Side-chain replacements in a minibinder for a bacterial response regulator

A phenylalanine sits in a loop of the target, a bacterial response regulator, in a site that also includes acidic residues and nonpolar side chains near the C-terminus. Facing it is a helical binder of 72 residues. Every structure and binding outcome here is computed, and none is measured.

Target sequence: MNTVLLVEDESKTAEVLKQALESEGIDVTWVSEGNAALELMDNGKFDLIILDLKLPGMTGDQTLEEIRKIDPYIDVVVYTNYQDPPVMQKLINLGVEGYISKGASADLWETVDKIKGILDPFTEDEREKLLNSVPPDTFKDI

Starting binder: SLKASKAKPAMKNLGRLLAKKYYEAIDEGDEEGTMKEATSVAILIVAYAKLGEGELEDERFMEIVDKIIAKQ

Predicted complex (target, then binder):
Amino acid sequence: MNTVLLVEDESKTAEVLKQALESEGIDVTWVSEGNAALELMDNGKFDLIILDLKLPGMTGDQTLEEIRKIDPYIDVVVYTNYQDPPVMQKLINLGVEGYISKGASADLWETVDKIKGILDPFTEDEREKLLNSVPPDTFKDI
Amino acid sequence: SLKASKAKPAMKNLGRLLAKKYYEAIDEGDEEGTMKEATSVAILIVAYAKLGEGELEDERFMEIVDKIIAKQ
């Protein structure tokens, strides 16, 4: 089961996305501040962090800096209305898996589909087709 | 252990690379490349499933990842 840490201070936005992802079998933990996210990373294992840039206190880009000190490998996707060219360059330098503008992509389920694609690069149907396309002895050394 | 945390991001990063190469090969009509990448993706999927079921050790999984990378 994929586990996701959602960092979003607007409770209605967070609840809508959390419920949509959970309906797709994704386990979501929601926090409203960057510091809370960092504390959970010390004690938990997450497959993806969904990070809003506009957060109270520690901003999302500052939070991403701290995330990279803790786990240089964890996948992070940015989900925000906030767009600022210097911040965008910082995100590129720190490494993110994607950027989803809330204002540009209003469709919740397109957002969910993008997150699912980051978590699993092949759908269940694609995996089945690929597994059926190779000789059975392909897996003998596994 | 630090090693235990590497398997999942390694699977995802390699999976994304292989997916890109697979669809590029399809778009180019490269039948040999398509089968090569499909084989690598299939191996990665099965190995990761066995890792999650406890039928494969982390070290063995990372060896499989390294072999796939080396063939790229």
């Amino acid at each position: 089961m994929n586990t996701v840490l959602l960092v979003e201070d607007e409770s209605k936005t967070a609840e809508v996305l959390k419920q949509a992802l959970e309906s797709e079998g994704i386990d979501v933990t929601w926090v409203s501040e960057g510091n809370a996210a960092l504390e959970l990373m010390d004690n938990g294992k997450f497959d993806l962090i969904i990070l809003d840039l506009k957060l109270p206190g520690m901003t999302g880009d500052q939070t991403l800096e701290e995330i990279r000190k803790i786990d240089p490998y964890i996948d992070v996707v940015v989900y925000t209305n906030y767009q600022d060219p210097p911040v965008m360059q910082k995100l590129i330098n720190l490494g993110v898996e994607g950027y989803i503008s809330k204002g540009a992509s209003a469709d919740l389920w397109e957002t969910v589909d993008k997150i699912k694609g980051i978590l699993d690069p092949f759908t269940e149907d694609e995996r089945e087709k690929l597994l059926n396309s190779v000789p059975p002895d392909t897996f003998k050394d596994i | 252990s630090l090693k235990a945390s590497k398997a999942k991001p390694a699977m995802k990063n390699l999976g994304r690379l292989l997916a890109k190469k697979y669809y590029e090969a399809i778009d180019e009509g490269d039948e040999e490349g398509t089968m090569k990448e499909a084989t690598s993706v299939a191996i990665l999927i099965v190995a990761y499933a066995k890792l999650g079921e406890g039928e494969l050790e982390d070290e063995r999984f990372m060896e499989i990842v390294d072999k796939i990378i080396a063939k790229q």

Replacements are always in the binder, and each design is made from, and compared with, the best design so far.

1. Q: On helix 1, R16 forms salt bridges with target D75 and E97, hydrogen-bonds to the I118 backbone and touches P121. In a binder loop, L56 rests on target I142. Should I expect R16E/L56D to leave binding intact, or change it? A: Expect a large change, for the worse. The binder can no longer be placed reliably on the target. Charge repulsion at position 16 or a carboxylate beside nonpolar I142 could be responsible, but this design cannot separate them.

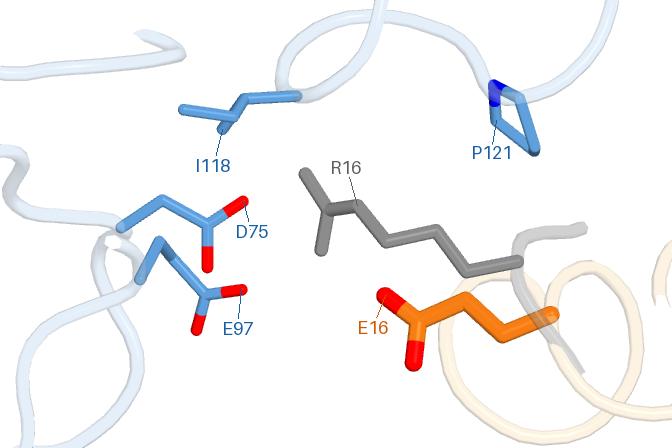
R16E, with the old side chain in gray, the new one in orange, and target D75, E97, I118 and P121 in blue. Dashes in these pictures mark polar contacts in a single prediction; the text counts only contacts that most of the models share.

2. Q: Y22, on helix 1, lies against target L130. Can I order Y22Q without worrying about losing binding? A: No, predicted binding drops sharply. No dependable bound arrangement emerges. A polar amide is probably a poor substitute for a broad ring against leucine.

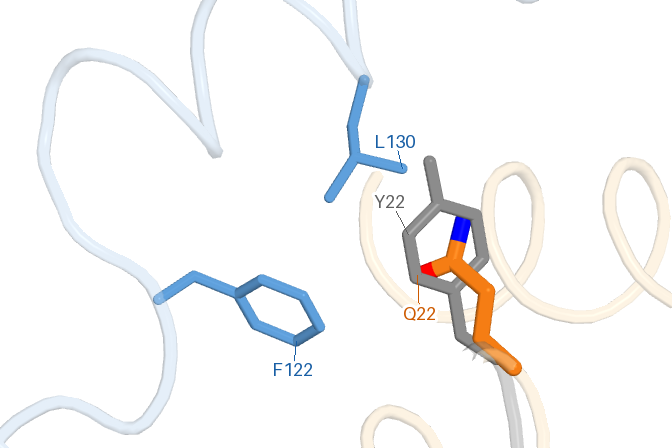
Y22Q, overlaid on the earlier design's pose, with target F122 and L130.

3. Q: P9, on helix 1, touches target Y73. Is binding better after P9K, or not? A: Better, yes, by a large predicted margin, and P9K is carried forward. K9 keeps the Y73 contact and adds salt bridges to target D75 and E97. Binder L2 and S5 also gain contacts with target D71. Lysine likely suits this acidic patch, and removing a proline may steady the helix too.

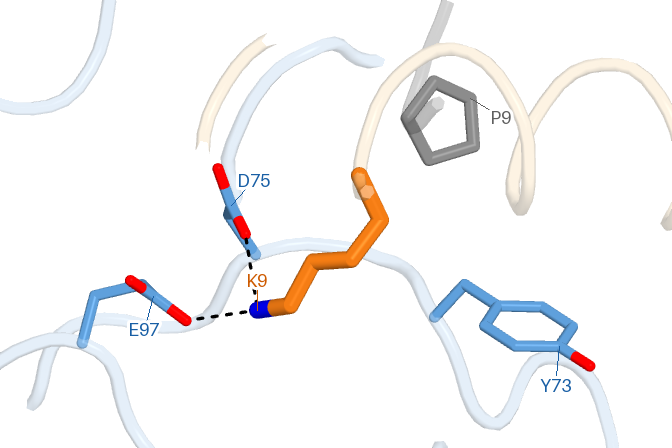
P9K with target Y73, D75 and E97.

4. Q: Loop residue L56 leans on target I142. What does L56V do to the interaction? A: Nothing notable; the modelled interaction holds, and L56 stays. Valine still reaches I142, so a smaller nonpolar side chain seems sufficient.

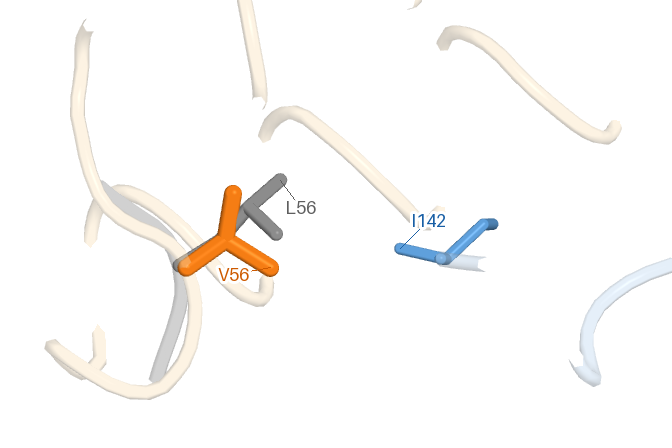
L56V with target I142.

5. Q: G15, on helix 1, only grazes target P121 and F122, while V41, on helix 2, sits against target F122 and L130. Should I expect G15D/V41L to leave binding intact, or change it? A: Expect it to change, much for the worse. D15 gains a salt bridge to target R127, but L41 has no lasting target contact, and binder K12 loses its bonds to target D47 and D75. The new ion pair apparently cannot offset a disturbed fit, though neither replacement can be blamed alone.

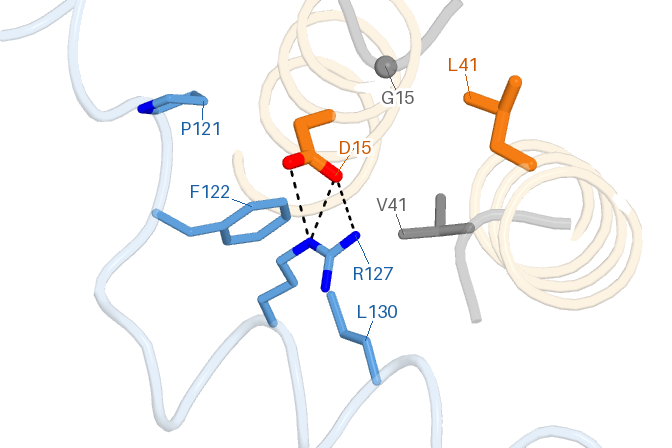
G15D/V41L with target P121, F122, R127 and L130.

6. Q: R16 pairs with target D75 and E97 and also contacts I118 and P121. Can I order R16Y without losing binding? A: Yes, predicted binding holds steady, though R16 is retained. Y16 lies on target D120 and P121 and hydrogen-bonds to the G117 backbone, while binder K12 gains a bond to the backbone of target I118. These contacts may make up for the salt bridges, so position 16 does not appear to need a positive charge once K9 is present.

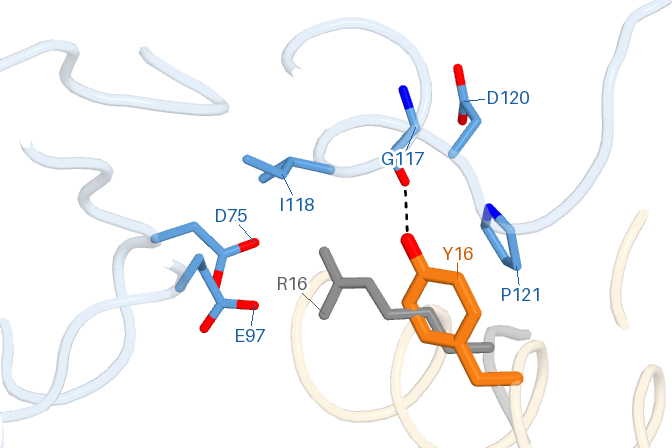
R16Y with target D75, E97, G117, I118, D120 and P121.

7. Q: V41 nestles against target F122 and L130. Is binding better after V41I, or not? A: Not better; it is about unchanged in the prediction, and V41 stays. Isoleucine keeps both contacts. Like valine, it branches close to the backbone, a shape that may fit here better than leucine, although leucine appears only alongside G15D.

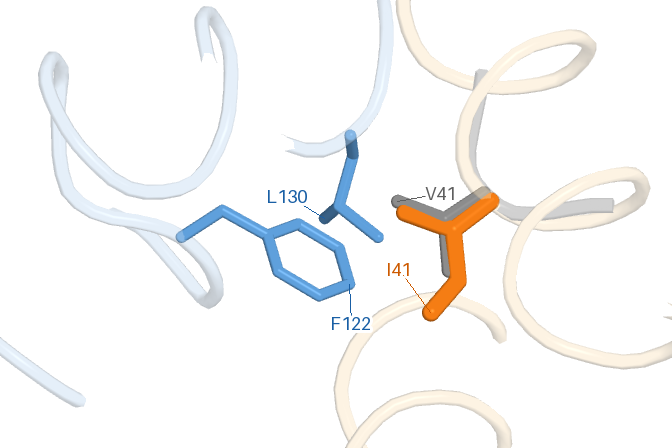
V41I with target F122 and L130.

8. Q: L18, on helix 1, just brushes target F122, and A47, on helix 2, touches target I142. What does L18Y/A47W do to the interaction? A: It greatly loosens the modelled interaction. Y18 finds no consistent partner. W47 still touches I142, but binder L56 loses that residue, and binder R60 loses its bond to target D141. The added bulk may crowd its neighbours, with each replacement's share unresolved.

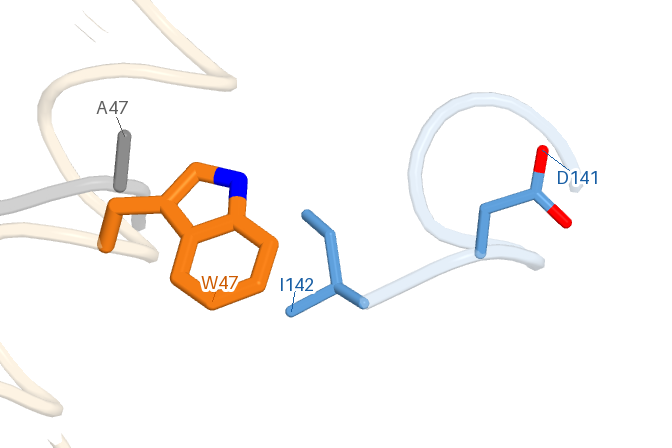
A47W with target D141 and I142.

9. Q: R60, on helix 3, hydrogen-bonds to the backbone of target D141. Should I expect R60H to leave binding intact, or change it? A: Expect it to stay intact, with R60 kept. The shorter histidine scarcely reaches D141, which suggests that this hydrogen bond contributes little.

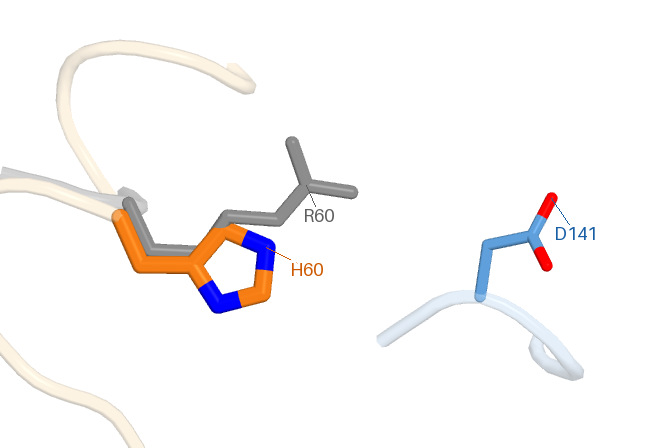
R60H with target D141.

10. Q: I43, on helix 2, presses against target T138 and I142. Can I order I43N without worrying about binding? A: No, computed binding falls steeply. N43 keeps the I142 contact but loses T138, and binder L56 also parts from I142. A polar amide probably cannot sustain this nonpolar cluster around the target's tail.

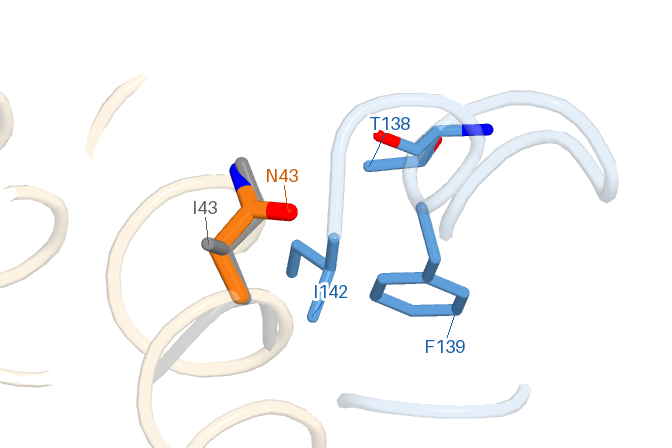
I43N with target T138, F139 and I142.

11. Q: M11, on helix 1, makes no persistent contact with the target. Is binding better after M11Y, or not? A: Better, yes, as predicted, and M11Y joins P9K in the best design so far. Y11 covers target D120, P121 and F122 and hydrogen-bonds to D120. Binder I45 now meets F122 too. A ring with a polar tip seems well matched to this loop, enough to outweigh binder R16 losing its D75 salt bridge and P121 contact.

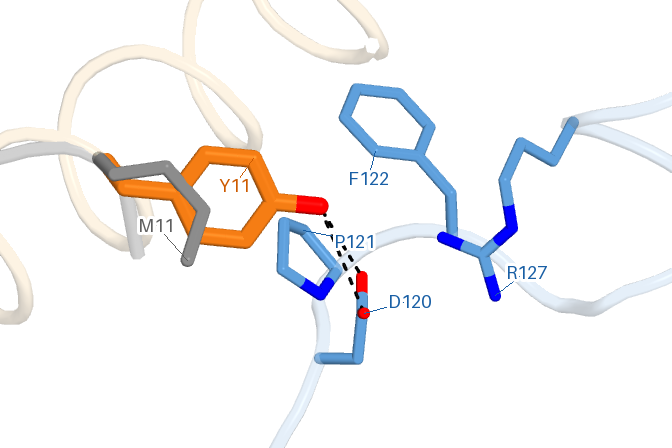
M11Y with target D120, P121, F122 and R127.

12. Q: K8, on helix 1, forms a salt bridge with target D47 and a hydrogen bond to the G44 backbone. What does K8R do to the interaction? A: Nothing notable; the predicted interaction holds, and K8 stays. Arginine keeps the salt bridge and bonds to the backbone of target F46 instead, so either positive side chain seems to serve.

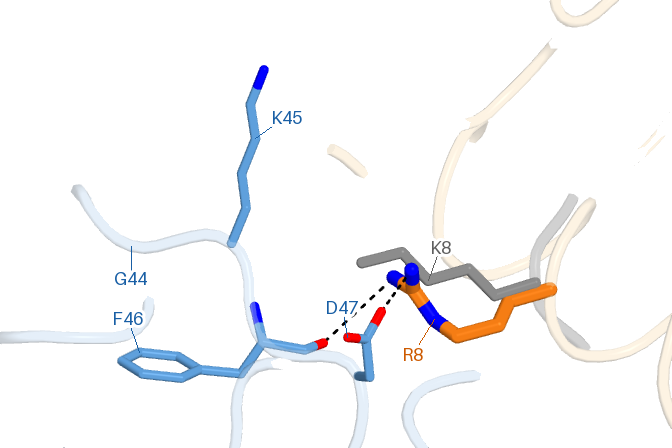
K8R with target G44, K45, F46 and D47.

13. Q: Y48, on helix 2, has only glancing contact with target D47. Should I expect Y48Q to leave binding intact, or change it? A: Expect it to remain intact, and Y48 is retained. Q48 merely skims target R127, and a new hydrogen bond from binder Y11 to R127 brings no clear benefit. Position 48 looks peripheral.

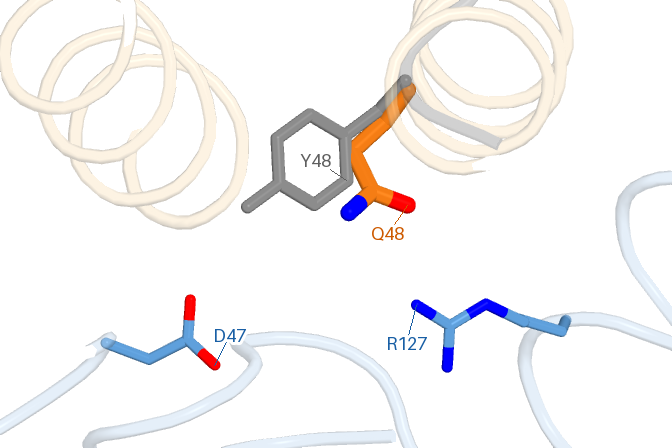
Y48Q with target D47 and R127.

14. Q: Y22 rests its ring on target L130. Can I order Y22F without losing binding? A: Yes, binding is expected to hold steady, with Y22 staying in place. Phenylalanine preserves the L130 contact. Taken with Y22Q, this suggests that the ring matters and the hydroxyl is dispensable.

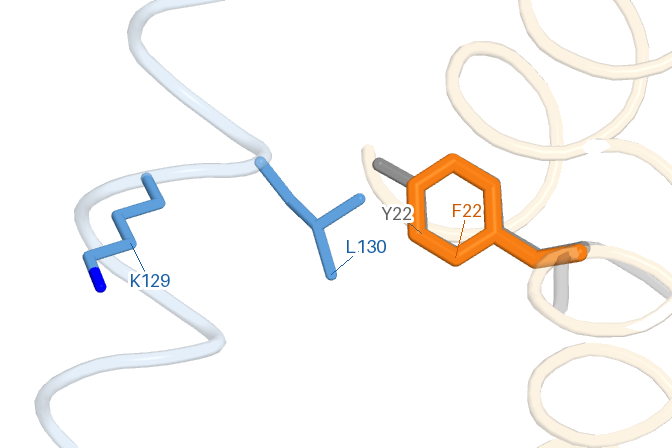
Y22F with target K129 and L130.

15. Q: A19, on helix 1, hardly reaches target F122, and G52, on helix 2, has no regular target partner. Is binding better after A19L/G52K, or not? A: Better, yes, in the prediction, and both are carried forward. L19 fits against target F122 and E126, while K52 forms a salt bridge with target D47 and a hydrogen bond to the M1 backbone. Filling space, pairing charges or both could explain the gain.

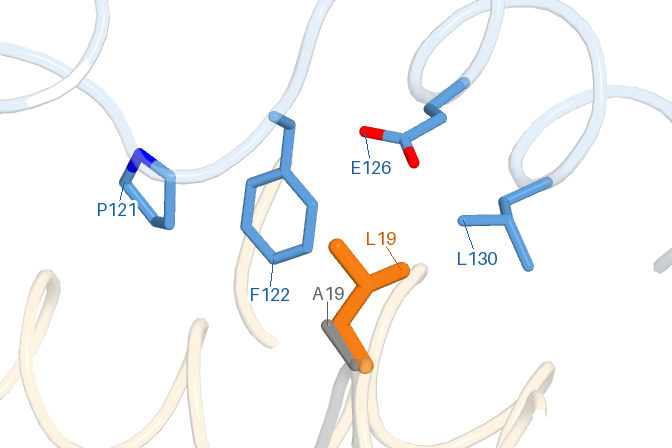
A19L with target P121, F122, E126 and L130.

16. Q: On helix 1, S5 hydrogen-bonds to target D71 and the G44 backbone. Binder K12 pairs with target D75, bonds to the D47 backbone and touches L119. What does S5W/K12R do to the interaction? A: It loosens the computed interaction severely. W5 trades its hydrogen bonds for contact with target Y73, and binder S1 and L2 lose their hold on target N43 and D71. R12 bridges target D75 and E97 and bonds to the I118 backbone. Tryptophan may dislodge the binder's N-terminus, but the two replacements are not tested apart.

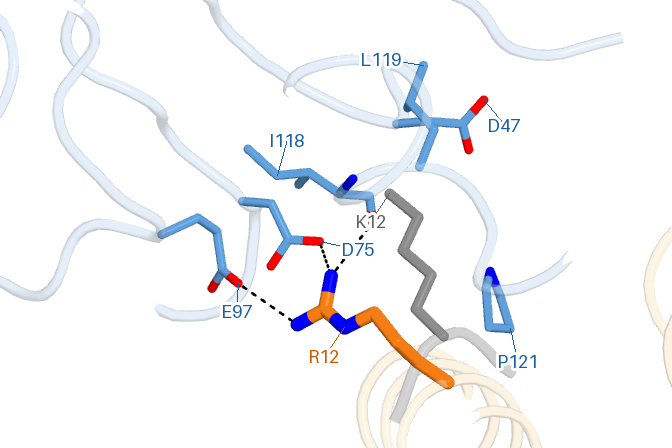
K12R with target D47, D75, E97, I118, L119 and P121.

The best design overall carries P9K/M11Y/A19L/G52K and is predicted to bind far better than the start, with a confidently modelled interface.

Final binder: SLKASKAKKAYKNLGRLLLKKYYEAIDEGDEEGTMKEATSVAILIVAYAKLKEGELEDERFMEIVDKIIAKQ

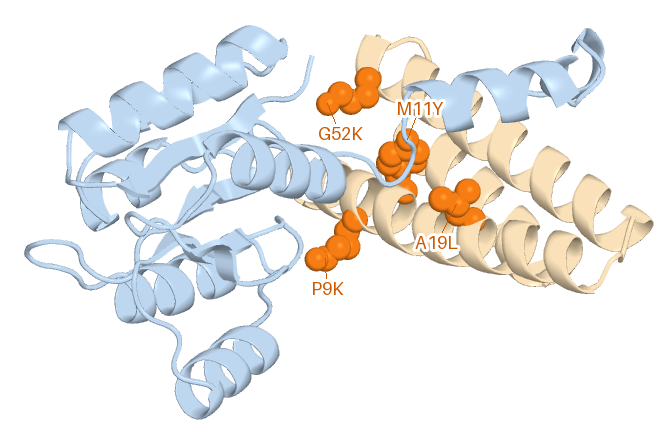
The final complex, with the target in pale blue, the binder in pale orange and the side chains of P9K/M11Y/A19L/G52K as orange spheres.

The predictions favor positive side chains facing target D47, D75 and E97. Lysine at binder position 9 has the clearest support, and lysines at 8, 12 and 52 accompany it. Position 8 also accepts arginine, and position 16 takes arginine or tyrosine.

Around target F122 and L130, they favor nonpolar and aromatic binder residues: tyrosine at 11, a ring at 22, valine or isoleucine at 41, and possibly leucine at 19, which is tested only with G52K. Against target T138 and I142, they favor keeping isoleucine at 43.

They argue against polar amides at binder positions 22 and 43. Less certainly, because these replacements come in pairs, they also warn against acids at 15, 16 and 56, large rings at 5, 18 and 47, leucine at 41 and arginine at 12.